# Design review: an antibody Fv against a Bacillales acylphosphatase

Target acylphosphatase: MVRYHILVTGKVQGVGFRRFTQKQAVNLKIVGWVRNKLDGTVEIEAEGKPQNMNDFITLLWQGPLRAVVDQVQSQPIRGLKGYRRFVIKRNG

Starting Fv: VH: QVQLVQSGAEVKKPGSSVKVSCKASGYTFTKYIINWVRQAPGQGLEWMGRIALWNDRTDYNGKFKGRVTITADKSTSTAYMELSSLRSEDTAVYYCARLDPVRNPLDYWGQGTLVTVSS VL: DIVMTQTPLSLPVTPGEPASISCRSSKSLQISGGGSNLYWYLQKPGQSPQLLIYQASKRFSGVPDRFSGSGSGTDFTLKISRVEAEDVGVYYCAQNLSVPWTFGGGTKVEIK

Structure prediction before any mutation:
């Protein structure tokens, strides 16, 4: 199990990105959360098995049909929070 | 070991097109992004565009005004960059480089392909 | 487009001496709550670029520990604690925060 903090830049808000992220996370057994940020980015915190995490991050580069992803920045985080599901969090 | 091997040097006339290949080995081709970067003689590096190999989505530097087309053949693990309407200022070494979608650097580069555009 | 400015343009060094290269971006390369989108590459004479530093300060696999990166926001530095003959070439900083991705103009390091 690994934990990552992920930031997505581009045309990524108002295009269904959070729903897309939640769907991909459920399919890959990733737990954590996704939210929109005031600076126009999408922020994610995710926990899962290393192989599934790599696949999850790869899918974020695609995004939903209407998204334009400039960059996906991901960084490992020490320790696990022990999330139990993947939720859409309120904006921050 | 990761390798990106590019096609050989080309000499082209203005107004023609060139298509440079980049054959990848040593990793799972469809899990990465291939970028194209060029370098005119004695000058710095200029990003041209990229292709995400899992879905063929492309992004281009608008400087090239639609003259660049990036494609891939997954069966041969080969990416291509085609530059049309060549001008003398397009004389450069053209590089392919792999982007790690998790860590984001251009971690492995091809050997470069010299394209010379002369009349 | 994010403009990347490197100084100096040319840096002659004596083997064994330190070297320091500055890179400044026209826009912050920091996403709030994230790391820096700044990368360092070395292009040795006659070769393709090779990655040295990713995310401003992290050494790529196989890069000697005499190379270190630092900085945040708009100001970044690459240091070589003791320059060796094999370190000659042109050093480039780069950003991949936003498309188009852009490079600095390069710093030529050479032995005098």
């Amino acid at each position: 199990m690994v934990r990552y903090h992920i930031l997505v830049t581009g045309k990524v808000q108002g295009v269904g990105f959070r729903r897309f992220t939640q769907k991909q996370a459920v399919n890959l057994k990733i737990v954590g959360w996704v939210r929109n940020k005031l600076d126009g980015t999408v922020e994610i915190e995710a926990e899962g098995k290393p192989q599934n995490m790599n696949d999850f991050i790869t899918l974020l580069w695609q995004g939903p049909l209407r998204a334009v992803v400039d960059q996906v920045q991901s960084q490992p985080i020490r320790g696990l929070k022990g999330y139990r599901r993947f939720v859409i969090k309120r904006n921050g | 070991q990761v390798q990106l091997v590019q096609s050989g040097a080309e000499v082209k006339k203005p107004g023609s097109s060139v298509k440079v290949s980049c054959k990848a080995s040593g990793y799972t081709f469809t899990k990465y992004i291939i970028n194209w970067v060029r370098q005119a003689p004695g000058q710095g590096l200029e990003w041209m565009g990229r292709i995400a190999l899992w879905n063929d989505r492309t992004d281009y530097n608008g400087k090239f005004k639609g003259r660049v087309t990036i494609t891939a053949d997954k069966s041969t693990s080969t990416a291509y960059m085609e530059l049309s309407s060549l001008r003398s200022e397009d004389t450069a070494v053209y590089y392919c480089a792999r982007l790690d979608p998790v860590r984001n650097p251009l971690d492995y580069w091809g050997q470069g392909t010299l394209v010379t555009v002369s009349s | 487009d994010i403009v990347m400015t490197q100084t100096p343009l040319s840096l002659p060094v004596t083997p064994g001496e330190p070297a320091s290269i500055s890179c400044r971006s026209s826009k912050s390369l920091q996403i709030s709550g994230g790391g820096s989108n700044l990368y360092w590459y070395l292009q040795k004479p006659g070769q393709s670029p090779q990655l040295l530093i990713y995310q401003a300060s992290k050494r790529f696999s196989g890069v000697p520990d005499r190379f270190s990166g630092s900085g945040s926001g708009t100001d970044f530095t690459l240091k070589i604690s003791r320059v060796e003959a094999e370190d000659v070439g042109v050093y480039y900083c780069a950003q991949n925060l936003s498309v188009p991705w852009t490079f600095g103009g390069g710093t030529k390091v050479e032995i005098k």

The site spanned a target helix carrying Thr58, Trp61 and Gln62 and a strand running from Val69 to Pro76. In the starting design, the heavy chain (HC) surrounded Trp61, both chains hydrogen-bonded to the strand, and the light chain (LC) reached over to Leu7, Thr9 and Lys37.

All structures and binding outcomes here are computed predictions, not measured results. Binder residues are marked HC or LC, and unmarked residues belong to the target. Numbering is sequential along each chain and follows no antibody scheme. Each variant was built on the best design so far, called the reference, and compared with it.

## 1. HC Asn55Glu, HC Pro101Asn, LC Ile31Val

HC Asn55 lay against Gln62, HC Pro101 contacted Trp61 and hydrogen-bonded to it through the backbone, and LC Ile31 touched Leu7 and Thr9. The variant scored far below the reference. The model could not place it reliably, so contacts offered no explanation.

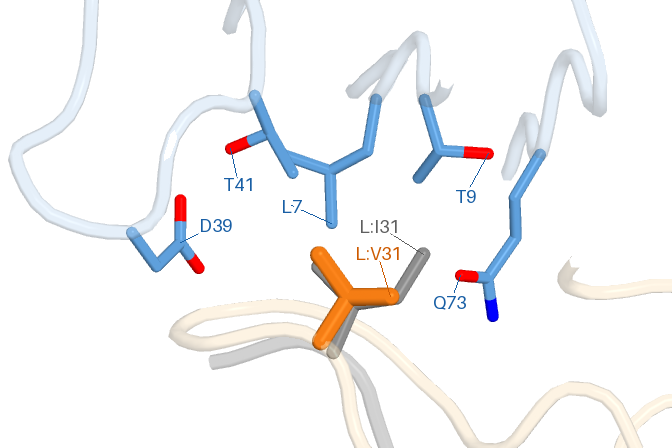
LC Ile31Val near Leu7 and Thr9, with the old side chain gray, the new one orange and target residues blue. The close-ups each come from a single predicted structure, whose polar contacts are dashed; the text counts only contacts that most of the models share.

## 2. HC Ile33Tyr, HC Asp59Glu

HC Ile33, in CDR-H1, rested against Trp61, while HC Asp59 grazed Val68. The pair was predicted to diminish binding sharply. No dependable pose emerged, though a tyrosine may have been too bulky beside Trp61.

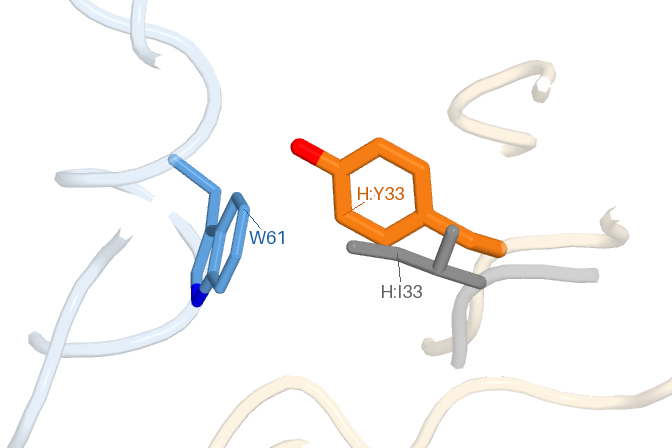
HC Ile33Tyr beside Trp61.

## 3. LC Ser32Asp, LC Asn37Gln

In CDR-L1, the LC Ser32 backbone hydrogen-bonded to Lys37, and LC Asn37 bonded to Gln71 and Gln73. The modelled interaction got weaker. Those bonds survived, and LC Asp32 added a salt bridge to Lys37, but it also sat near Asp39, where repulsion may have outweighed the gain.

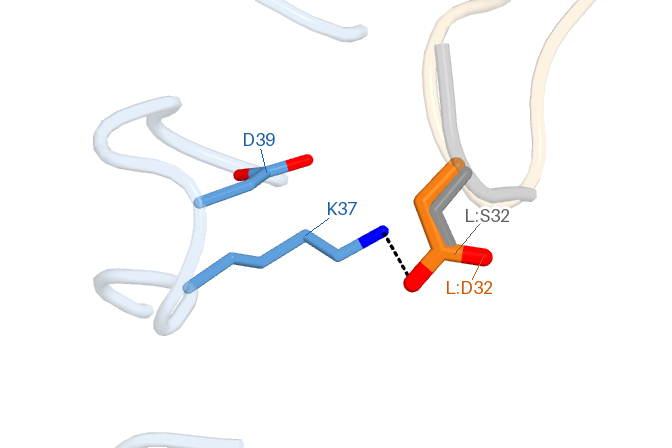
LC Ser32Asp with Lys37 and Asp39.

## 4. LC Ser32Gln, LC Asn96Val

LC Ser32 held Lys37 through its backbone, and LC Asn96, in CDR-L3, hydrogen-bonded to Gln71. The substitutions were predicted to be harmless but offered no gain and were not kept. LC Gln32 retained the backbone bond, LC Val96 leaned on Gln71, and HC Asn55 gained a hydrogen bond to Gln62, perhaps offsetting the one lost.

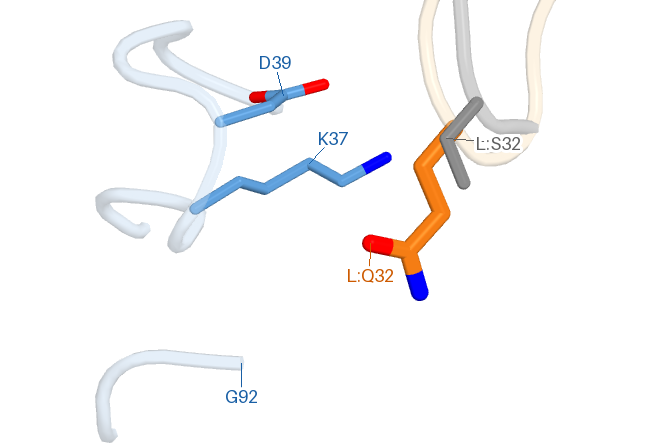
LC Ser32Gln with Lys37 and Asp39.

## 5. HC Asp59Ser, LC Gly33Leu

Both residues were peripheral, with HC Asp59 brushing Val68 and LC Gly33 brushing His5, Leu7 and Lys37. This variant scored about level with the reference, which stayed. LC Leu33 contacted His5 and Ile77, and HC Asn104 gained bonds to Gln73 and Ser74. Losses at Asp55, Thr9 and Lys37 probably cancelled the benefit.

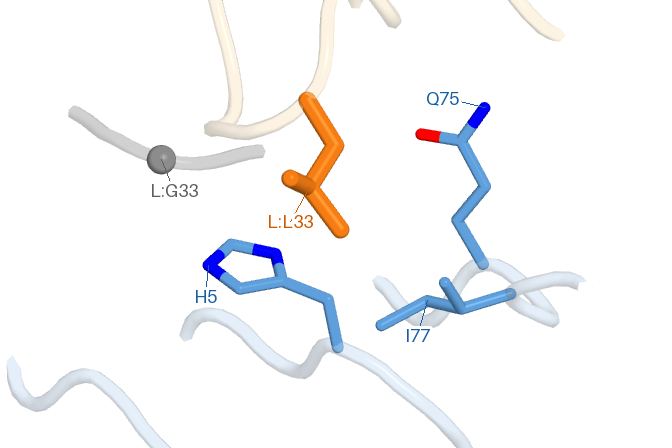
LC Gly33Leu near His5, Gln75 and Ile77, with the old binder laid onto the new pose.

## 6. HC Asn55Tyr, LC Ser98Glu

HC Asn55, in CDR-H2, touched Gln62, and LC Ser98 only just reached Asp70. By the model, this variant was more likely to bind, and it became the reference. HC Tyr55 lay against Trp61 and Gln62 and hydrogen-bonded to the Trp61 backbone. LC Glu98 made no lasting contact, so the tyrosine's ring and longer reach were the likelier cause, although neither substitution was tested alone.

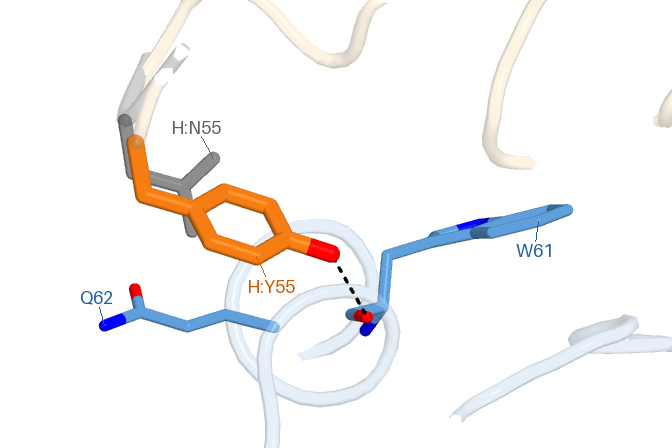
HC Asn55Tyr with Trp61 and Gln62.

## 7. HC Val102Arg, LC Gly35Val

HC Val102, in CDR-H3, touched Ile57 and made a backbone bond to Ser74, while the LC Gly35 backbone bonded to Gln73. The modelled interaction became much weaker. HC Arg102 added hydrogen bonds to Tyr4 and Asn54, and LC Val35 contacted Gln73 and Gln75, but HC Trp54 lost Thr58. A long, charged side chain beside nonpolar Ile57 may have cost more than its bonds returned.

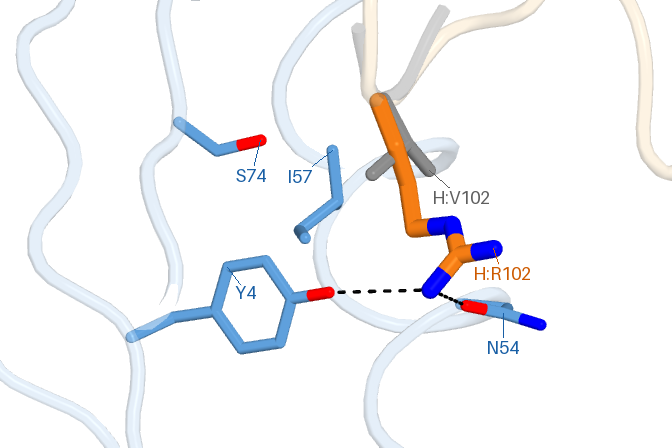
HC Val102Arg among Tyr4, Asn54, Ile57 and Ser74.

## 8. LC Ile31Leu, LC Ser32Pro, LC Pro100Gln

LC Ile31 sat against Leu7 and Thr9, LC Ser32 bonded to Lys37, and LC Pro100 had no persistent contact. The combination scored above the reference and replaced it.

The pose shifted, bringing LC Leu31 onto Gln73 and Gln75 and LC Pro32 onto Leu7, while LC Gln100 stayed uninvolved. HC Arg57 gained a salt bridge to Asp70 and a bond to the Val69 backbone. Hydrogen bonds from HC Arg50 to Val69, HC Asn104 to Gln71 and LC Gly35 to Gln73 were lost. Proline may have stiffened CDR-L1 into a better fit, but the contributions could not be separated.

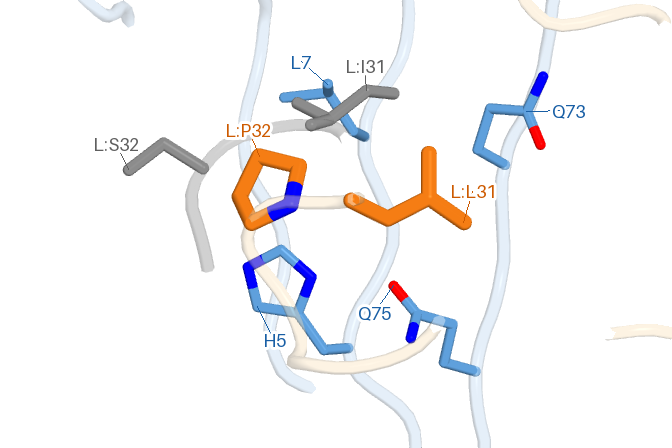
LC Ile31Leu and LC Ser32Pro near Leu7, Gln73 and Gln75, with the old binder laid onto the new pose.

## 9. HC Lys31Leu, HC Pro101Lys

HC Lys31 formed a salt bridge with Asp55 and touched Thr58, and HC Pro101 held Trp61. The pair was predicted to be very harmful. The Fv adopted a different pose, with HC Leu31 along the helix and HC Lys101 against Gln62 instead of Trp61. A charge probably suited the tryptophan's surroundings poorly.

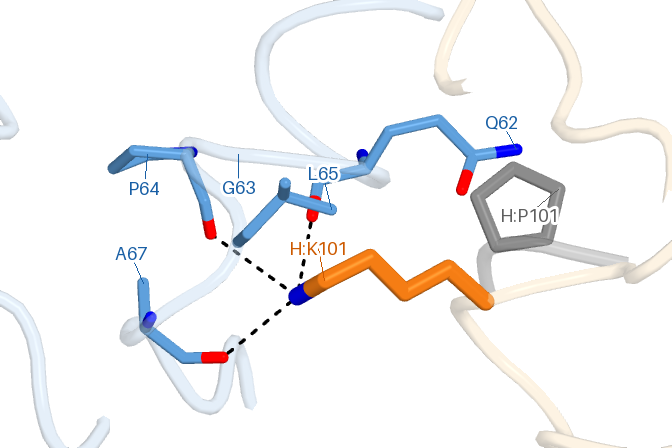
HC Pro101Lys near Gln62, Pro64 and Leu65, with the old binder laid onto the new pose.

## 10. HC Arg57Trp, LC Gly34Ser

HC Arg57, in CDR-H2, engaged Asp70 and the Val69 backbone, while LC Gly34 skimmed Gln75. Predicted binding fell steeply. Neither new residue kept a stable contact, and HC Leu99 came away from Trp61. The likely cause was that tryptophan could not replace the charge pairing.

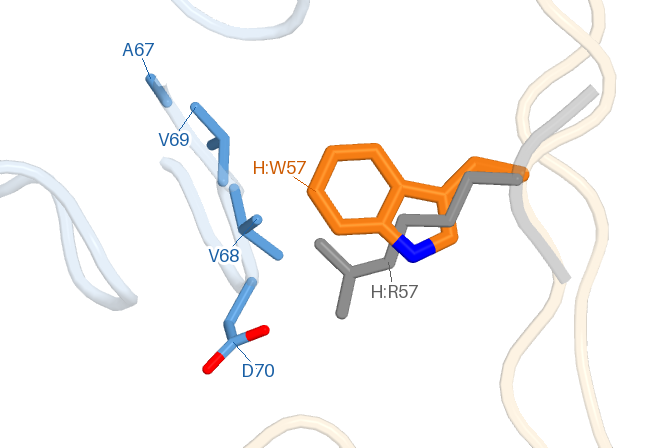
HC Arg57Trp near Val68, Val69 and Asp70.

## 11. HC Arg57Ile, LC Asn96His, LC Glu98Tyr

HC Arg57 bonded to Val69 and Asp70, and both LC residues made backbone bonds to Gln71. The model rated this variant far less likely to bind. It found no trustworthy pose, leaving the loss of the arginine a plausible but unconfirmed reason.

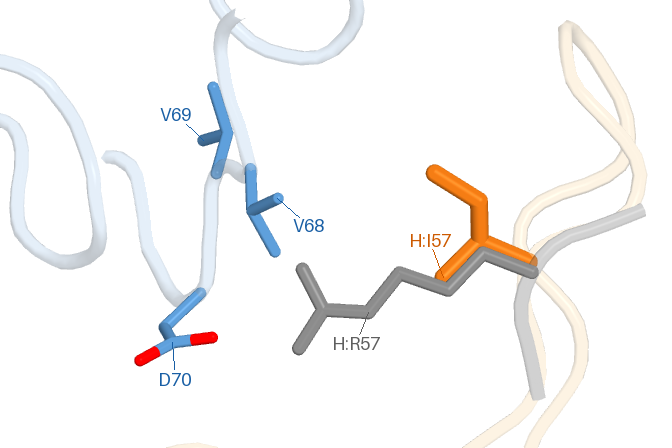
HC Arg57Ile near Val69 and Asp70, with the variant laid onto the earlier design's pose.

## 12. HC Val102Arg, LC Leu97Phe

HC Val102 contacted Asn54 and Ile57 and bonded to Ser74, while LC Leu97 lightly touched Gln71 and Gln73. The result scored far below the reference. LC Phe97 made a backbone bond to Gln73, but HC Arg102 kept only Asn54, and other HC contacts with Asp55, Trp61 and Gln62 were lost. Together with variant 7, this suggested that arginine here disturbed the fit against the helix.

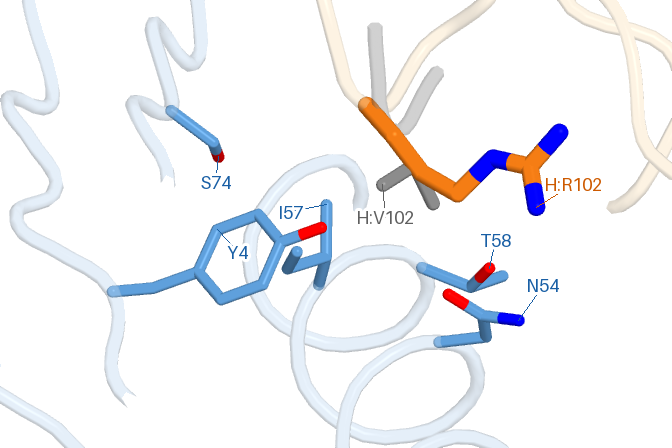
HC Val102Arg with Asn54, Ile57, Thr58 and Ser74.

## 13. HC Arg57Phe, LC Glu98Met

HC Arg57 linked to Val69 and Asp70, and the LC Glu98 backbone to Gln71. These substitutions were predicted to diminish binding greatly. LC Met98 preserved the backbone bond, whereas HC Phe57 scarcely reached Val69, again pointing to the missing arginine.

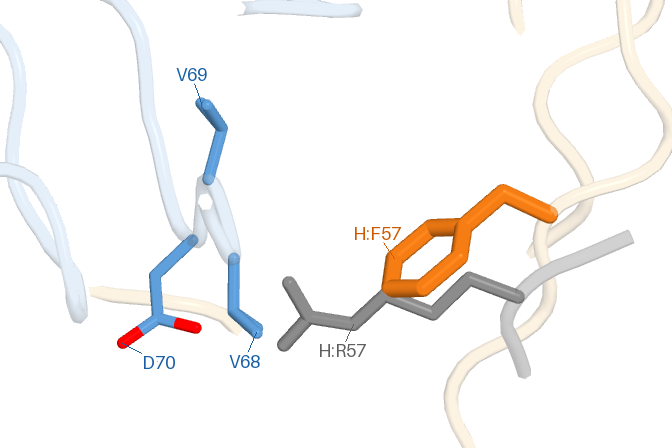
HC Arg57Phe near Val68, Val69 and Asp70.

## 14. HC Pro101Leu, HC Arg103His

In CDR-H3, HC Pro101 touched and hydrogen-bonded to Trp61, while HC Arg103 had no regular partner. The modelled interaction got stronger, and the variant became the reference. HC Leu101 kept both interactions with Trp61, and HC His103 lay against Tyr4 and hydrogen-bonded to it. The HC Lys31 salt bridge and the HC Val102 contact with Ile57 disappeared. Reaching Tyr4 while staying nonpolar beside Trp61 probably more than compensated.

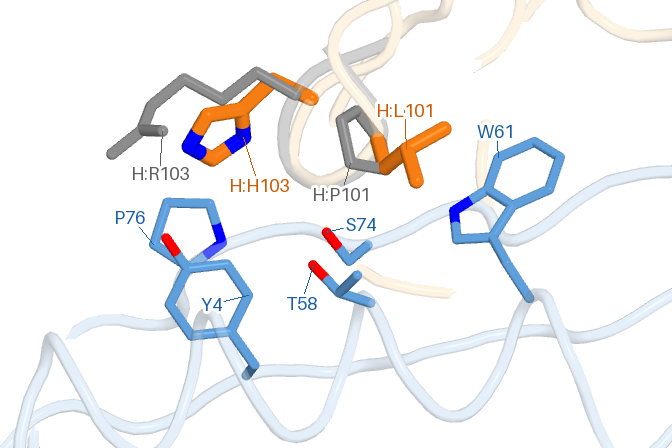
HC Pro101Leu and HC Arg103His with Tyr4 and Trp61.

## 15. HC Leu53Ile, LC Gly33Ala, LC Lys58Phe

HC Leu53 made no consistent contact, the LC Gly33 backbone bonded to Gln75, and LC Lys58 rested on Pro76. Predicted binding was essentially unchanged, and the reference stood. HC Ile53 and LC Phe58 behaved like their predecessors. LC Ala33 added contacts with His5, Gln75 and Ile77, and HC Val102 reached Tyr4, but LC Pro32 lost Leu7 in what was apparently an even trade.

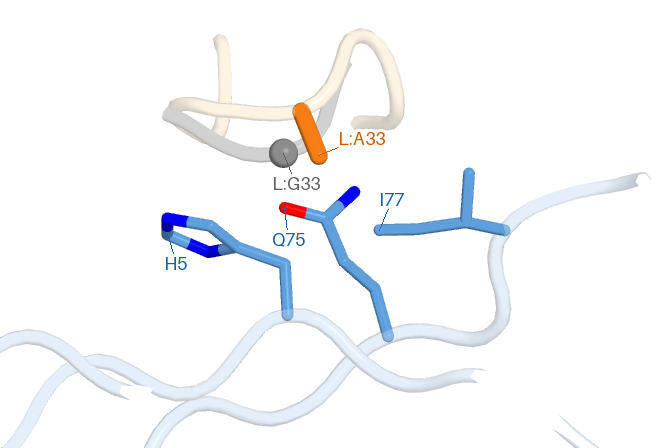
LC Gly33Ala with His5, Gln75 and Ile77.

## 16. HC Lys31Leu, LC Gly33Ala, LC Gly35Ala

HC Lys31 no longer held the target, and both LC glycines made backbone bonds to Gln75. The variant scored on a par with the reference and was not adopted. HC Leu31 stayed clear, both alanines touched Gln75, and LC Ala33 also met His5. LC Gly34 gained a bond to Gln75 as LC Ala35 lost one, suggesting that this loop could accommodate small side chains.

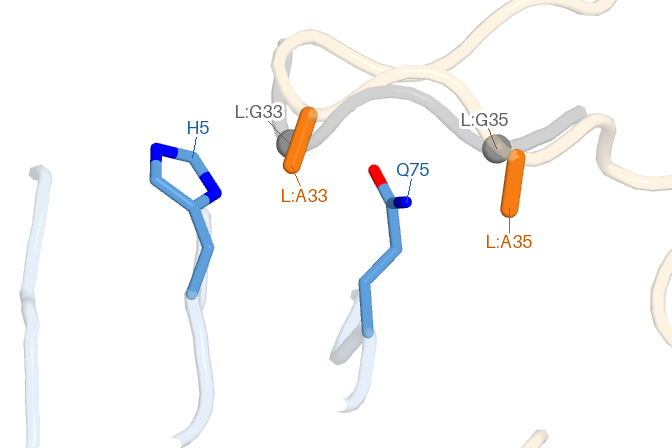
LC Gly33Ala and LC Gly35Ala with His5 and Gln75.

## The final design

Variant 14 was the best overall, scoring far above the start with a confidently predicted interface. It carried HC Asn55Tyr, HC Pro101Leu, HC Arg103His, LC Ile31Leu, LC Ser32Pro, LC Ser98Glu and LC Pro100Gln.

Final Fv: VH: QVQLVQSGAEVKKPGSSVKVSCKASGYTFTKYIINWVRQAPGQGLEWMGRIALWYDRTDYNGKFKGRVTITADKSTSTAYMELSSLRSEDTAVYYCARLDLVHNPLDYWGQGTLVTVSS VL: DIVMTQTPLSLPVTPGEPASISCRSSKSLQLPGGGSNLYWYLQKPGQSPQLLIYQASKRFSGVPDRFSGSGSGTDFTLKISRVEAEDVGVYYCAQNLEVQWTFGGGTKVEIK

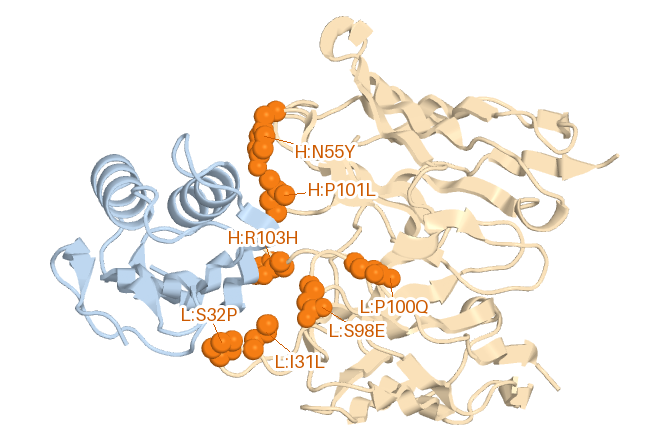
The final complex, with the target pale blue, the binder pale orange and side chains that differ from the start as orange spheres.

## What the target wants from a binder

Substitutions always came in groups, so preferences at single positions are inferences. On the helix, the predictions favored a nonpolar enclosure for Trp61, made of HC Ile33, HC Trp54, HC Leu99 and HC Leu101. Nearby, they favored a compact HC Val102 and, against Tyr4, a hydrogen-bonding ring such as HC His103. HC Tyr55 arrived with an improvement, though it was not among the final contacts.

Along the strand, the predictions favored a positive HC Arg57 facing Asp70, supported by bonds to the target backbone from HC Arg50, HC Asn104 and LC Gln55. LC Leu31 and LC Pro32 supplied nonpolar contact, while LC Asn37 and the CDR-L1 and CDR-L3 backbones bonded to the row of Gln71, Gln73 and Gln75.

The predictions argued most consistently against hydrophobic replacements for HC Arg57, arginine at HC 102, and polar or charged residues at HC 101. On thinner evidence, they also disfavored a bulky ring at HC 33 and an acidic residue near Asp39.